An aspartate on a helix, with hydrophobic side chains for neighbours, is the most distinctive residue of this site on a TfoX/Sxy family protein from Actinomycetota. The binder is a nanobody, numbered sequentially along its chain. Every statement about binding comes from a computed assessment of a modelled structure, and nothing has been measured.

Target: MTAQTPQEALARRIRRVLAGRQTREVSMFGGLSFMVDESLAVAARRDGSLLVRVDPAERDEVMQRPGAGPALMKSGRAMGDGWLAVAPDAVVDDDAVGFWVDVGLAARPQ

Starting nanobody: QVQLVESGGGLVQPGRSLRLSCAASGYTYKYASMAWYRQAPGKQRELVASIWSDGNANYADSVKGRFTISRDNGKNTVYLQMNSLKPEDTAVYYCNVGYTDYWGQGTQVTVSS

The predicted pose of the binder on its target:
């Protein structure tokens, strides 16, 4: 068996956390996006970081958690205040992934 | 410092109802998932119901159709409506912010036959 990529490992954790929800996985935004009820909640990036949708009004508060930071596009430009990224070492277990998935679920446009 | 305070427990007869509340304070992302667990004497803590930040709910088979979890968006409060209570529902009920170590102190529910 070949070793999983960081993205594949994170995707498996996201699937476990979302096991009870109807989801769709789509390659977009440079990674693997998890659509819940047809809205993007989170994405697993190739480097193993988690891209998370966030309410701009709540962004500063949730960024206080370890590993959270600005979300950057491949170009290096910031994605804006509706997004954050969580470092790979901060999303290595299901508890951490679960928290961030809920942040993304709550922030989706309704 | 997140604080979770459960309330609404008590002693009731079988077939009666109780409504549990859990108020979260301190840091709580207002859309975080919430859950109710219970622990009877000599047993392991078990999940009773959970509700995700978008309102989607899950239930243990033993309580489906009798218990309803709900949340008040923006108040960081989760509720558990417990109908048709049975003696086997006797336990300490704990609320939890999903996938975290943030727990309340628990509220006792006793259903005496």

That aspartate is D102, and in the starting model it hydrogen-bonds with the binder's S33 and S53. Elsewhere on the target, the helical E58 and E61 form an acidic patch, loop residues R21 and R108 form a basic one, and V17, L105 and A106 offer nonpolar surface. Each variant is built on the working design, the best so far, and compared with it. Mutations always refer to the binder.

## Variant 1: Y99S

Y99S likely disfavors complex formation. In CDR3, Y99 lays its ring against the target's V17, D95 and G98. Serine keeps a hydroxyl but is too short to cover that surface, which may explain the loss. The variant cannot be placed reliably on the target, so its own contacts are unknown.

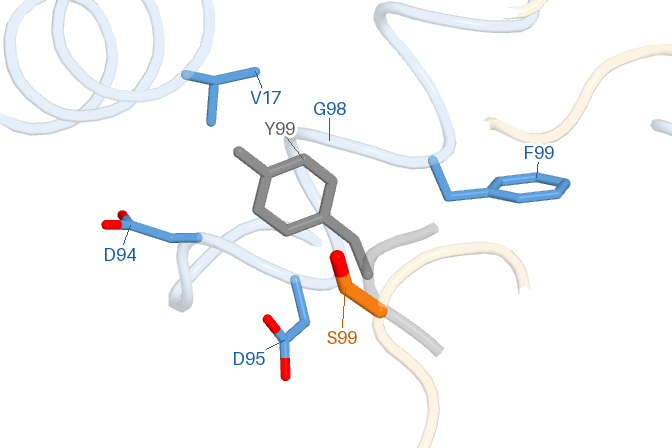
Y99S beside target V17, D95 and G98, with the old side chain in gray, the new one in orange and target residues in blue. Here and below, any dashes link polar atoms that lie close in one sampled model; the discussion ignores those that don't recur across predictions.

## Variant 2: Y31P/S53F

As a result of Y31P/S53F, predicted affinity is lost. Y31 in CDR1 rests on the target's A106, while S53 in CDR2 hydrogen-bonds to D102 and the backbone of A106. Proline removes a ring and constrains the loop, and phenylalanine replaces a hydroxyl with bulk. Either could be responsible, and no dependable model of the complex emerges.

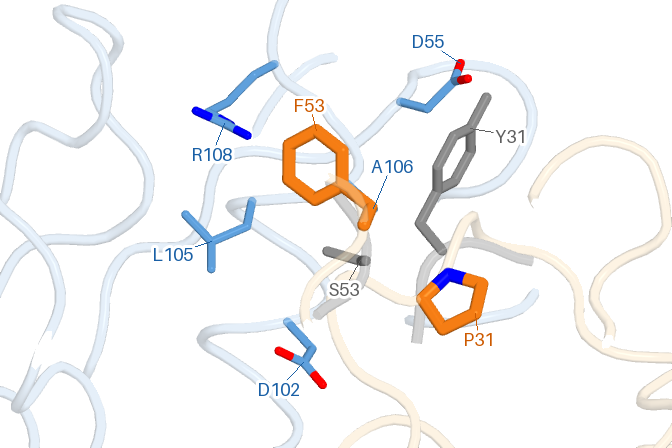
Y31P/S53F near target D102, L105 and A106.

## Variant 3: S53D/N56D

With the working design as the baseline, S53D/N56D lowers predicted affinity. An aspartate at 53 would face the target's D102, inviting repulsion. One at 56 might suit the target's R21, which N56 touches, but the pair brings no net benefit. The binding geometry is uncertain, and the two effects cannot be separated.

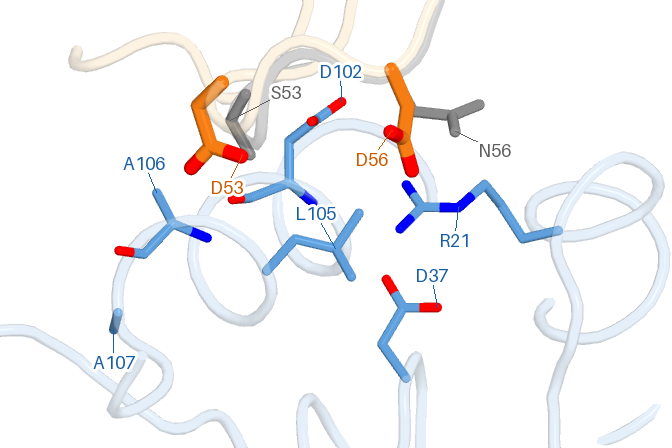
S53D/N56D laid onto the earlier pose, near target R21, D102 and A106.

## Variant 4: Y99D

After Y99D, predicted affinity is reduced. Aspartate gives up the ring's contact with target V17 and G98 and would bring a negative charge toward D95. The variant has no trustworthy placement, but since serine also fares worse here, the missing ring is the simplest shared explanation.

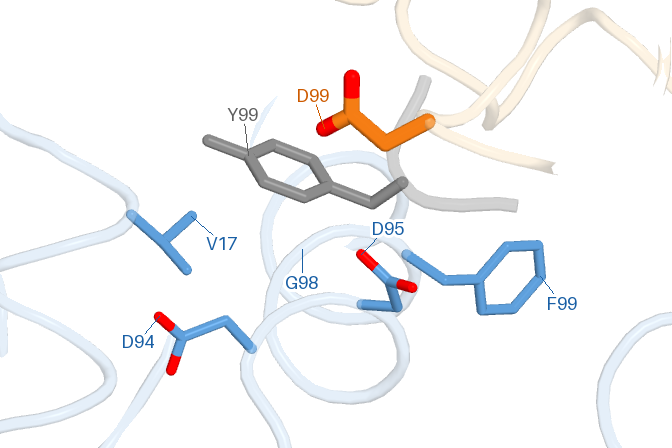
Y99D near target V17, D94, D95 and G98.

## Variant 5: Y29R/Y99D

The predicted outcome for Y29R/Y99D, against the working design, is a loss. Y29 in CDR1 has no consistent contact with the target, and the model does not establish where an arginine would go. Y99D is already unfavorable alone, so we learn only that Y29R does not rescue it.

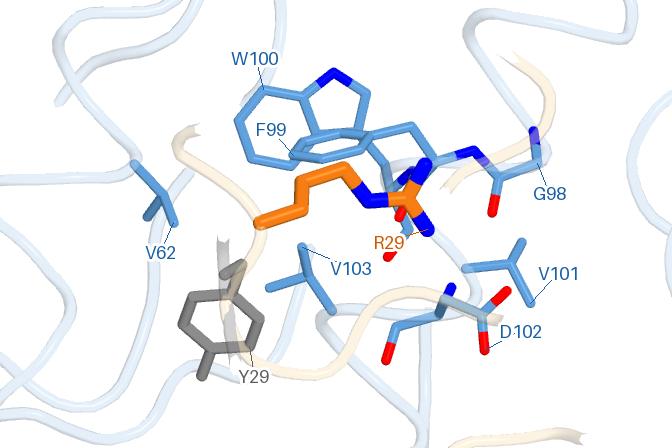
Y29R laid onto the earlier pose, near target V62, F99 and D102.

## Variant 6: S53K/D54Q

S53K/D54Q likely disfavors complex formation. D54 in CDR2 forms salt bridges with the target's R21 and R108, which neutral glutamine cannot reproduce. Lysine at 53 could in principle pair with D102, but it is much longer than the serine hydrogen-bonded there. With the complex unresolved, neither mutation can be singled out.

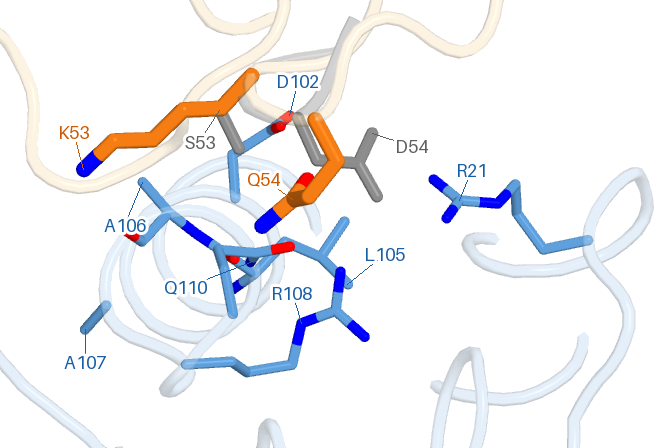
S53K/D54Q laid onto the earlier pose, near target R21, D102 and R108.

## Variant 7: N56W

With N56W, predicted affinity is neither gained nor lost. N56 in CDR2 lies against the target's R21. An indole can stack on an arginine, but no reliable arrangement shows it doing so here. The mutation is not carried forward.

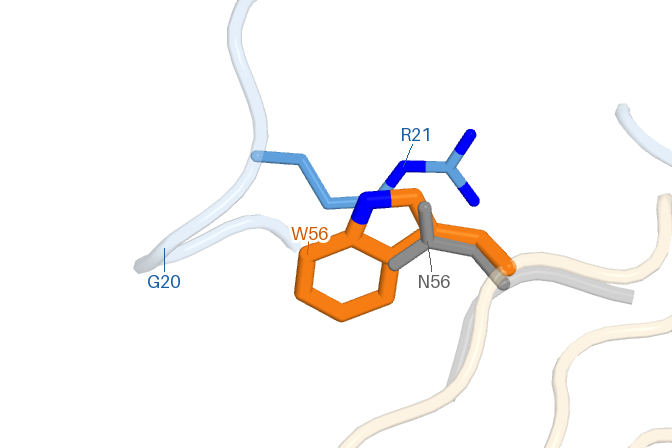
N56W beside target G20 and R21.

## Variant 8: N56T

Relative to the working design, N56T lowers predicted affinity. Threonine replaces the amide next to target R21 with a short, branched side chain, and its position in the complex is uncertain. Crowding alone is a poor explanation, because the much larger tryptophan is tolerated. The contacts leave this result unexplained.

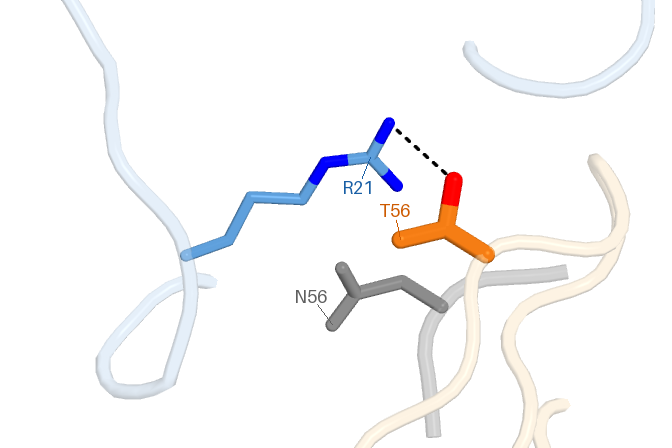
N56T beside target R21.

## Variant 9: D54E

After D54E, predicted affinity is reduced. Glutamate keeps the charge that pairs D54 with the target's R21 and R108 but reaches one methylene farther. That may misalign the salt bridges or bring the charge closer to the target's acidic D37, although the model is too uncertain to show either.

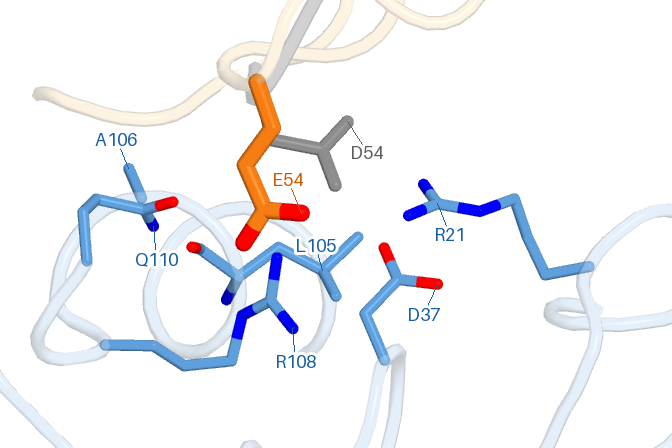
D54E laid onto the earlier pose, near target R21, D37 and R108.

## Variant 10: K30R/N56G

The predicted outcome for K30R/N56G is a large gain over the working design. In CDR1, R30 keeps the lysine's salt bridge to target E58 and also lies against that residue. G56, with no side chain, only grazes R21. Elsewhere, the binder's Y31 gains contact with target F99 and W52 hydrogen-bonds to the backbone of V17, while Y27 leaves E61.

These changes suggest that the nanobody settles differently, perhaps helped by arginine's broad charged group or glycine's backbone freedom. Neither mutation is tested alone, so the credit belongs to the pair. Both enter the working design.

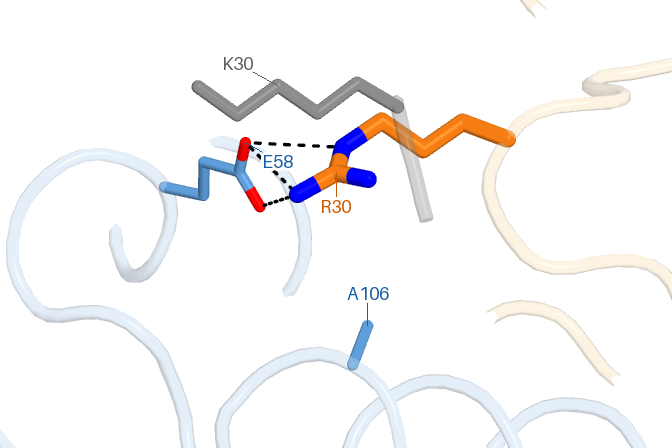
K30R near target E58 and A106.

## Variant 11: T100N

T100N likely leaves complex formation unaffected. T100 in CDR3 makes no lasting contact, and asparagine merely brushes the target's D95. The binder's Y99 loses its contact with D95, and D54 is no longer close to the like-charged D37. These shifts may offset each other or simply matter little. T100 stays.

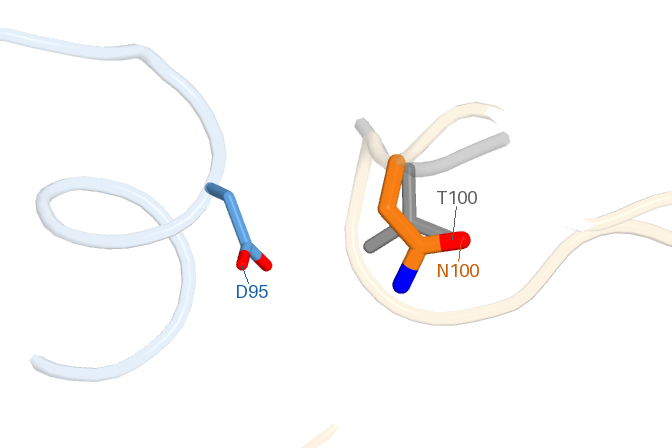
T100N beside target D95.

## Variant 12: D54E on the K30R/N56G background

As a result of D54E, much of the predicted affinity is lost. In this background D54 touches the target's L105 as well as bridging R21 and R108, and the glutamate variant again finds no convincing placement. The same loss of ground in two backgrounds suggests that this position depends on side-chain length as well as charge.

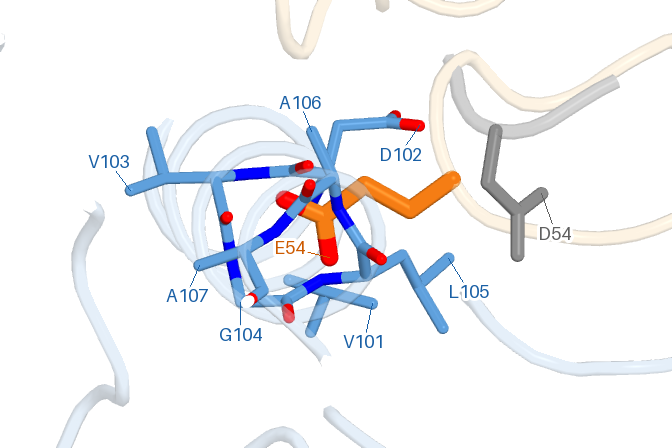
D54E laid onto the earlier pose, near target D102, L105 and A106.

## Variant 13: S53H

With the working design as the baseline, S53H keeps predicted affinity about level. Serine's hydrogen bonds to target D102 disappear, and histidine forms no stable contact in their place. Meanwhile, the binder's Y29 takes over from Y31 against target V62, F99 and V103.

The patch thus remains covered by a ring, and this rearrangement may compensate. S53 is retained, but it appears replaceable, a caution against blaming position 53 alone for the earlier double mutants.

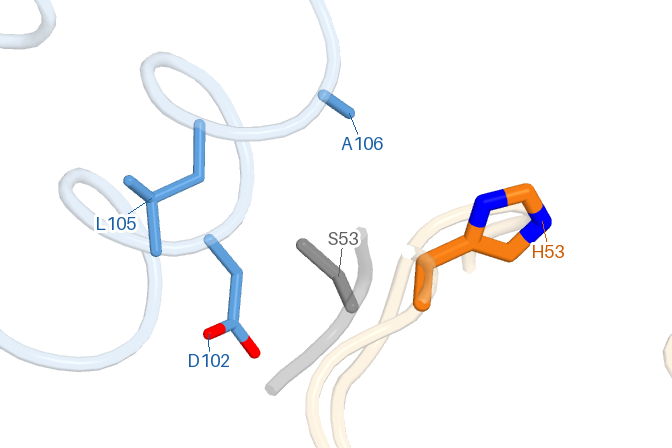
S53H near target D102, L105 and A106.

## Variant 14: W52R

After W52R, predicted affinity is sharply reduced. W52 in CDR2 spreads over the target's L18, A19, R21 and L105 and hydrogen-bonds to the backbone of V17. Arginine can donate hydrogen bonds too, but it lacks the broad ring and would put positive charge near R21. Both differences plausibly contribute, though the variant yields no credible bound model.

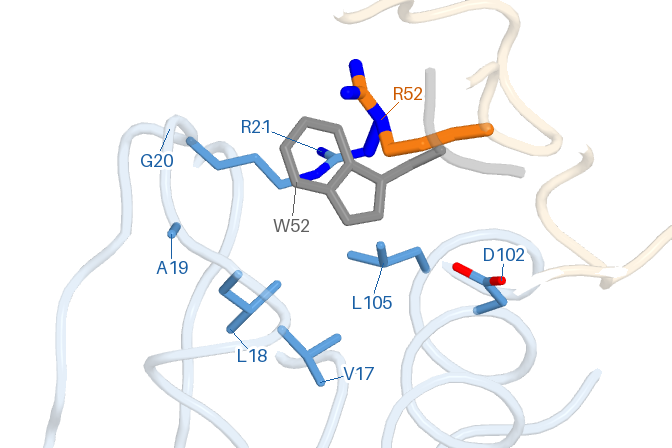
W52R near target V17, L18, A19, R21 and L105.

## Variant 15: S33T

The predicted outcome for S33T, compared with the working design, is a large gain. At this stage S33 in CDR1 reaches target D102 only through its backbone. T33 keeps that hydrogen bond and adds one from its side chain, and the binder's Y31 now contacts D102 too. Threonine's methyl group may hold the hydroxyl in a productive orientation. S33T joins the working design.

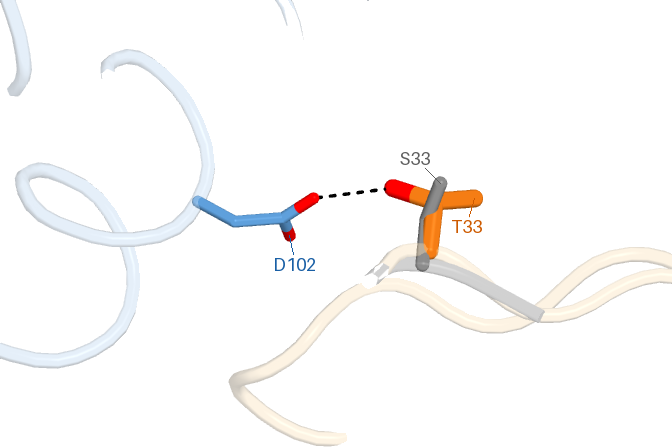
S33T beside target D102.

## Variant 16: Y29F

Y29F likely favors complex formation. The mutation removes a hydroxyl from CDR1, yet neither ring makes persistent contact with the target, so the contacts do not explain the gain. An indirect effect on loop shape is possible. Y29F is carried forward.

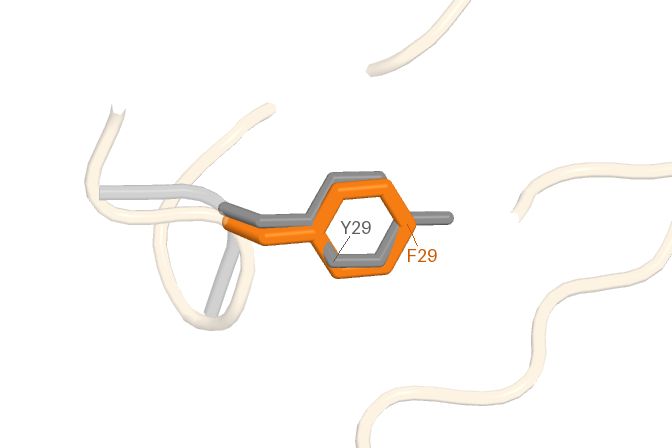
Y29F, with no target residue close enough to be drawn.

## The resulting design

The best design overall carries Y29F/K30R/S33T/N56G. It is predicted to bind far better than the starting nanobody, and its interface is modelled with confidence.

Final nanobody: QVQLVESGGGLVQPGRSLRLSCAASGYTFRYATMAWYRQAPGKQRELVASIWSDGGANYADSVKGRFTISRDNGKNTVYLQMNSLKPEDTAVYYCNVGYTDYWGQGTQVTVSS

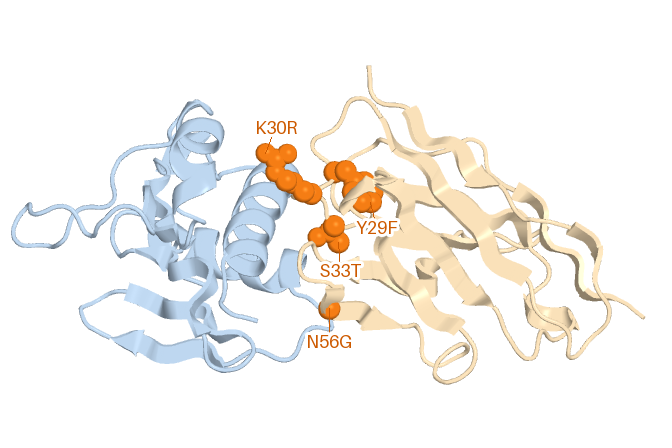
The whole final complex, with the target in pale blue, the binder in pale orange and side chains that differ from the start as orange spheres.

## What this target wants

The predictions favor small hydrogen-bonding side chains around the target's D102, especially threonine at binder position 33. Serine at 53 also engages D102, although histidine is tolerated there.

They favor aromatic rings on the surrounding nonpolar surface. The binder's Y31 covers target V62, F99, V103 and A106 and hydrogen-bonds to E58. W52 spans L18, A19, R21 and L105, while Y99 lies against V17 and D94, and both hydrogen-bond to the backbone of V17.

They also favor complementary charges, with binder R30 bridging target E58 and E61, and binder D54 bridging R21 and R108. The support for R30 is shared with glycine at 56. Phenylalanine is preferred to tyrosine at 29, without a direct contact to account for it.

The changes to avoid, on these predictions, are small polar or acidic residues at 99, arginine at 52, threonine at 56, and lengthening the aspartate at 54, even when its charge is preserved.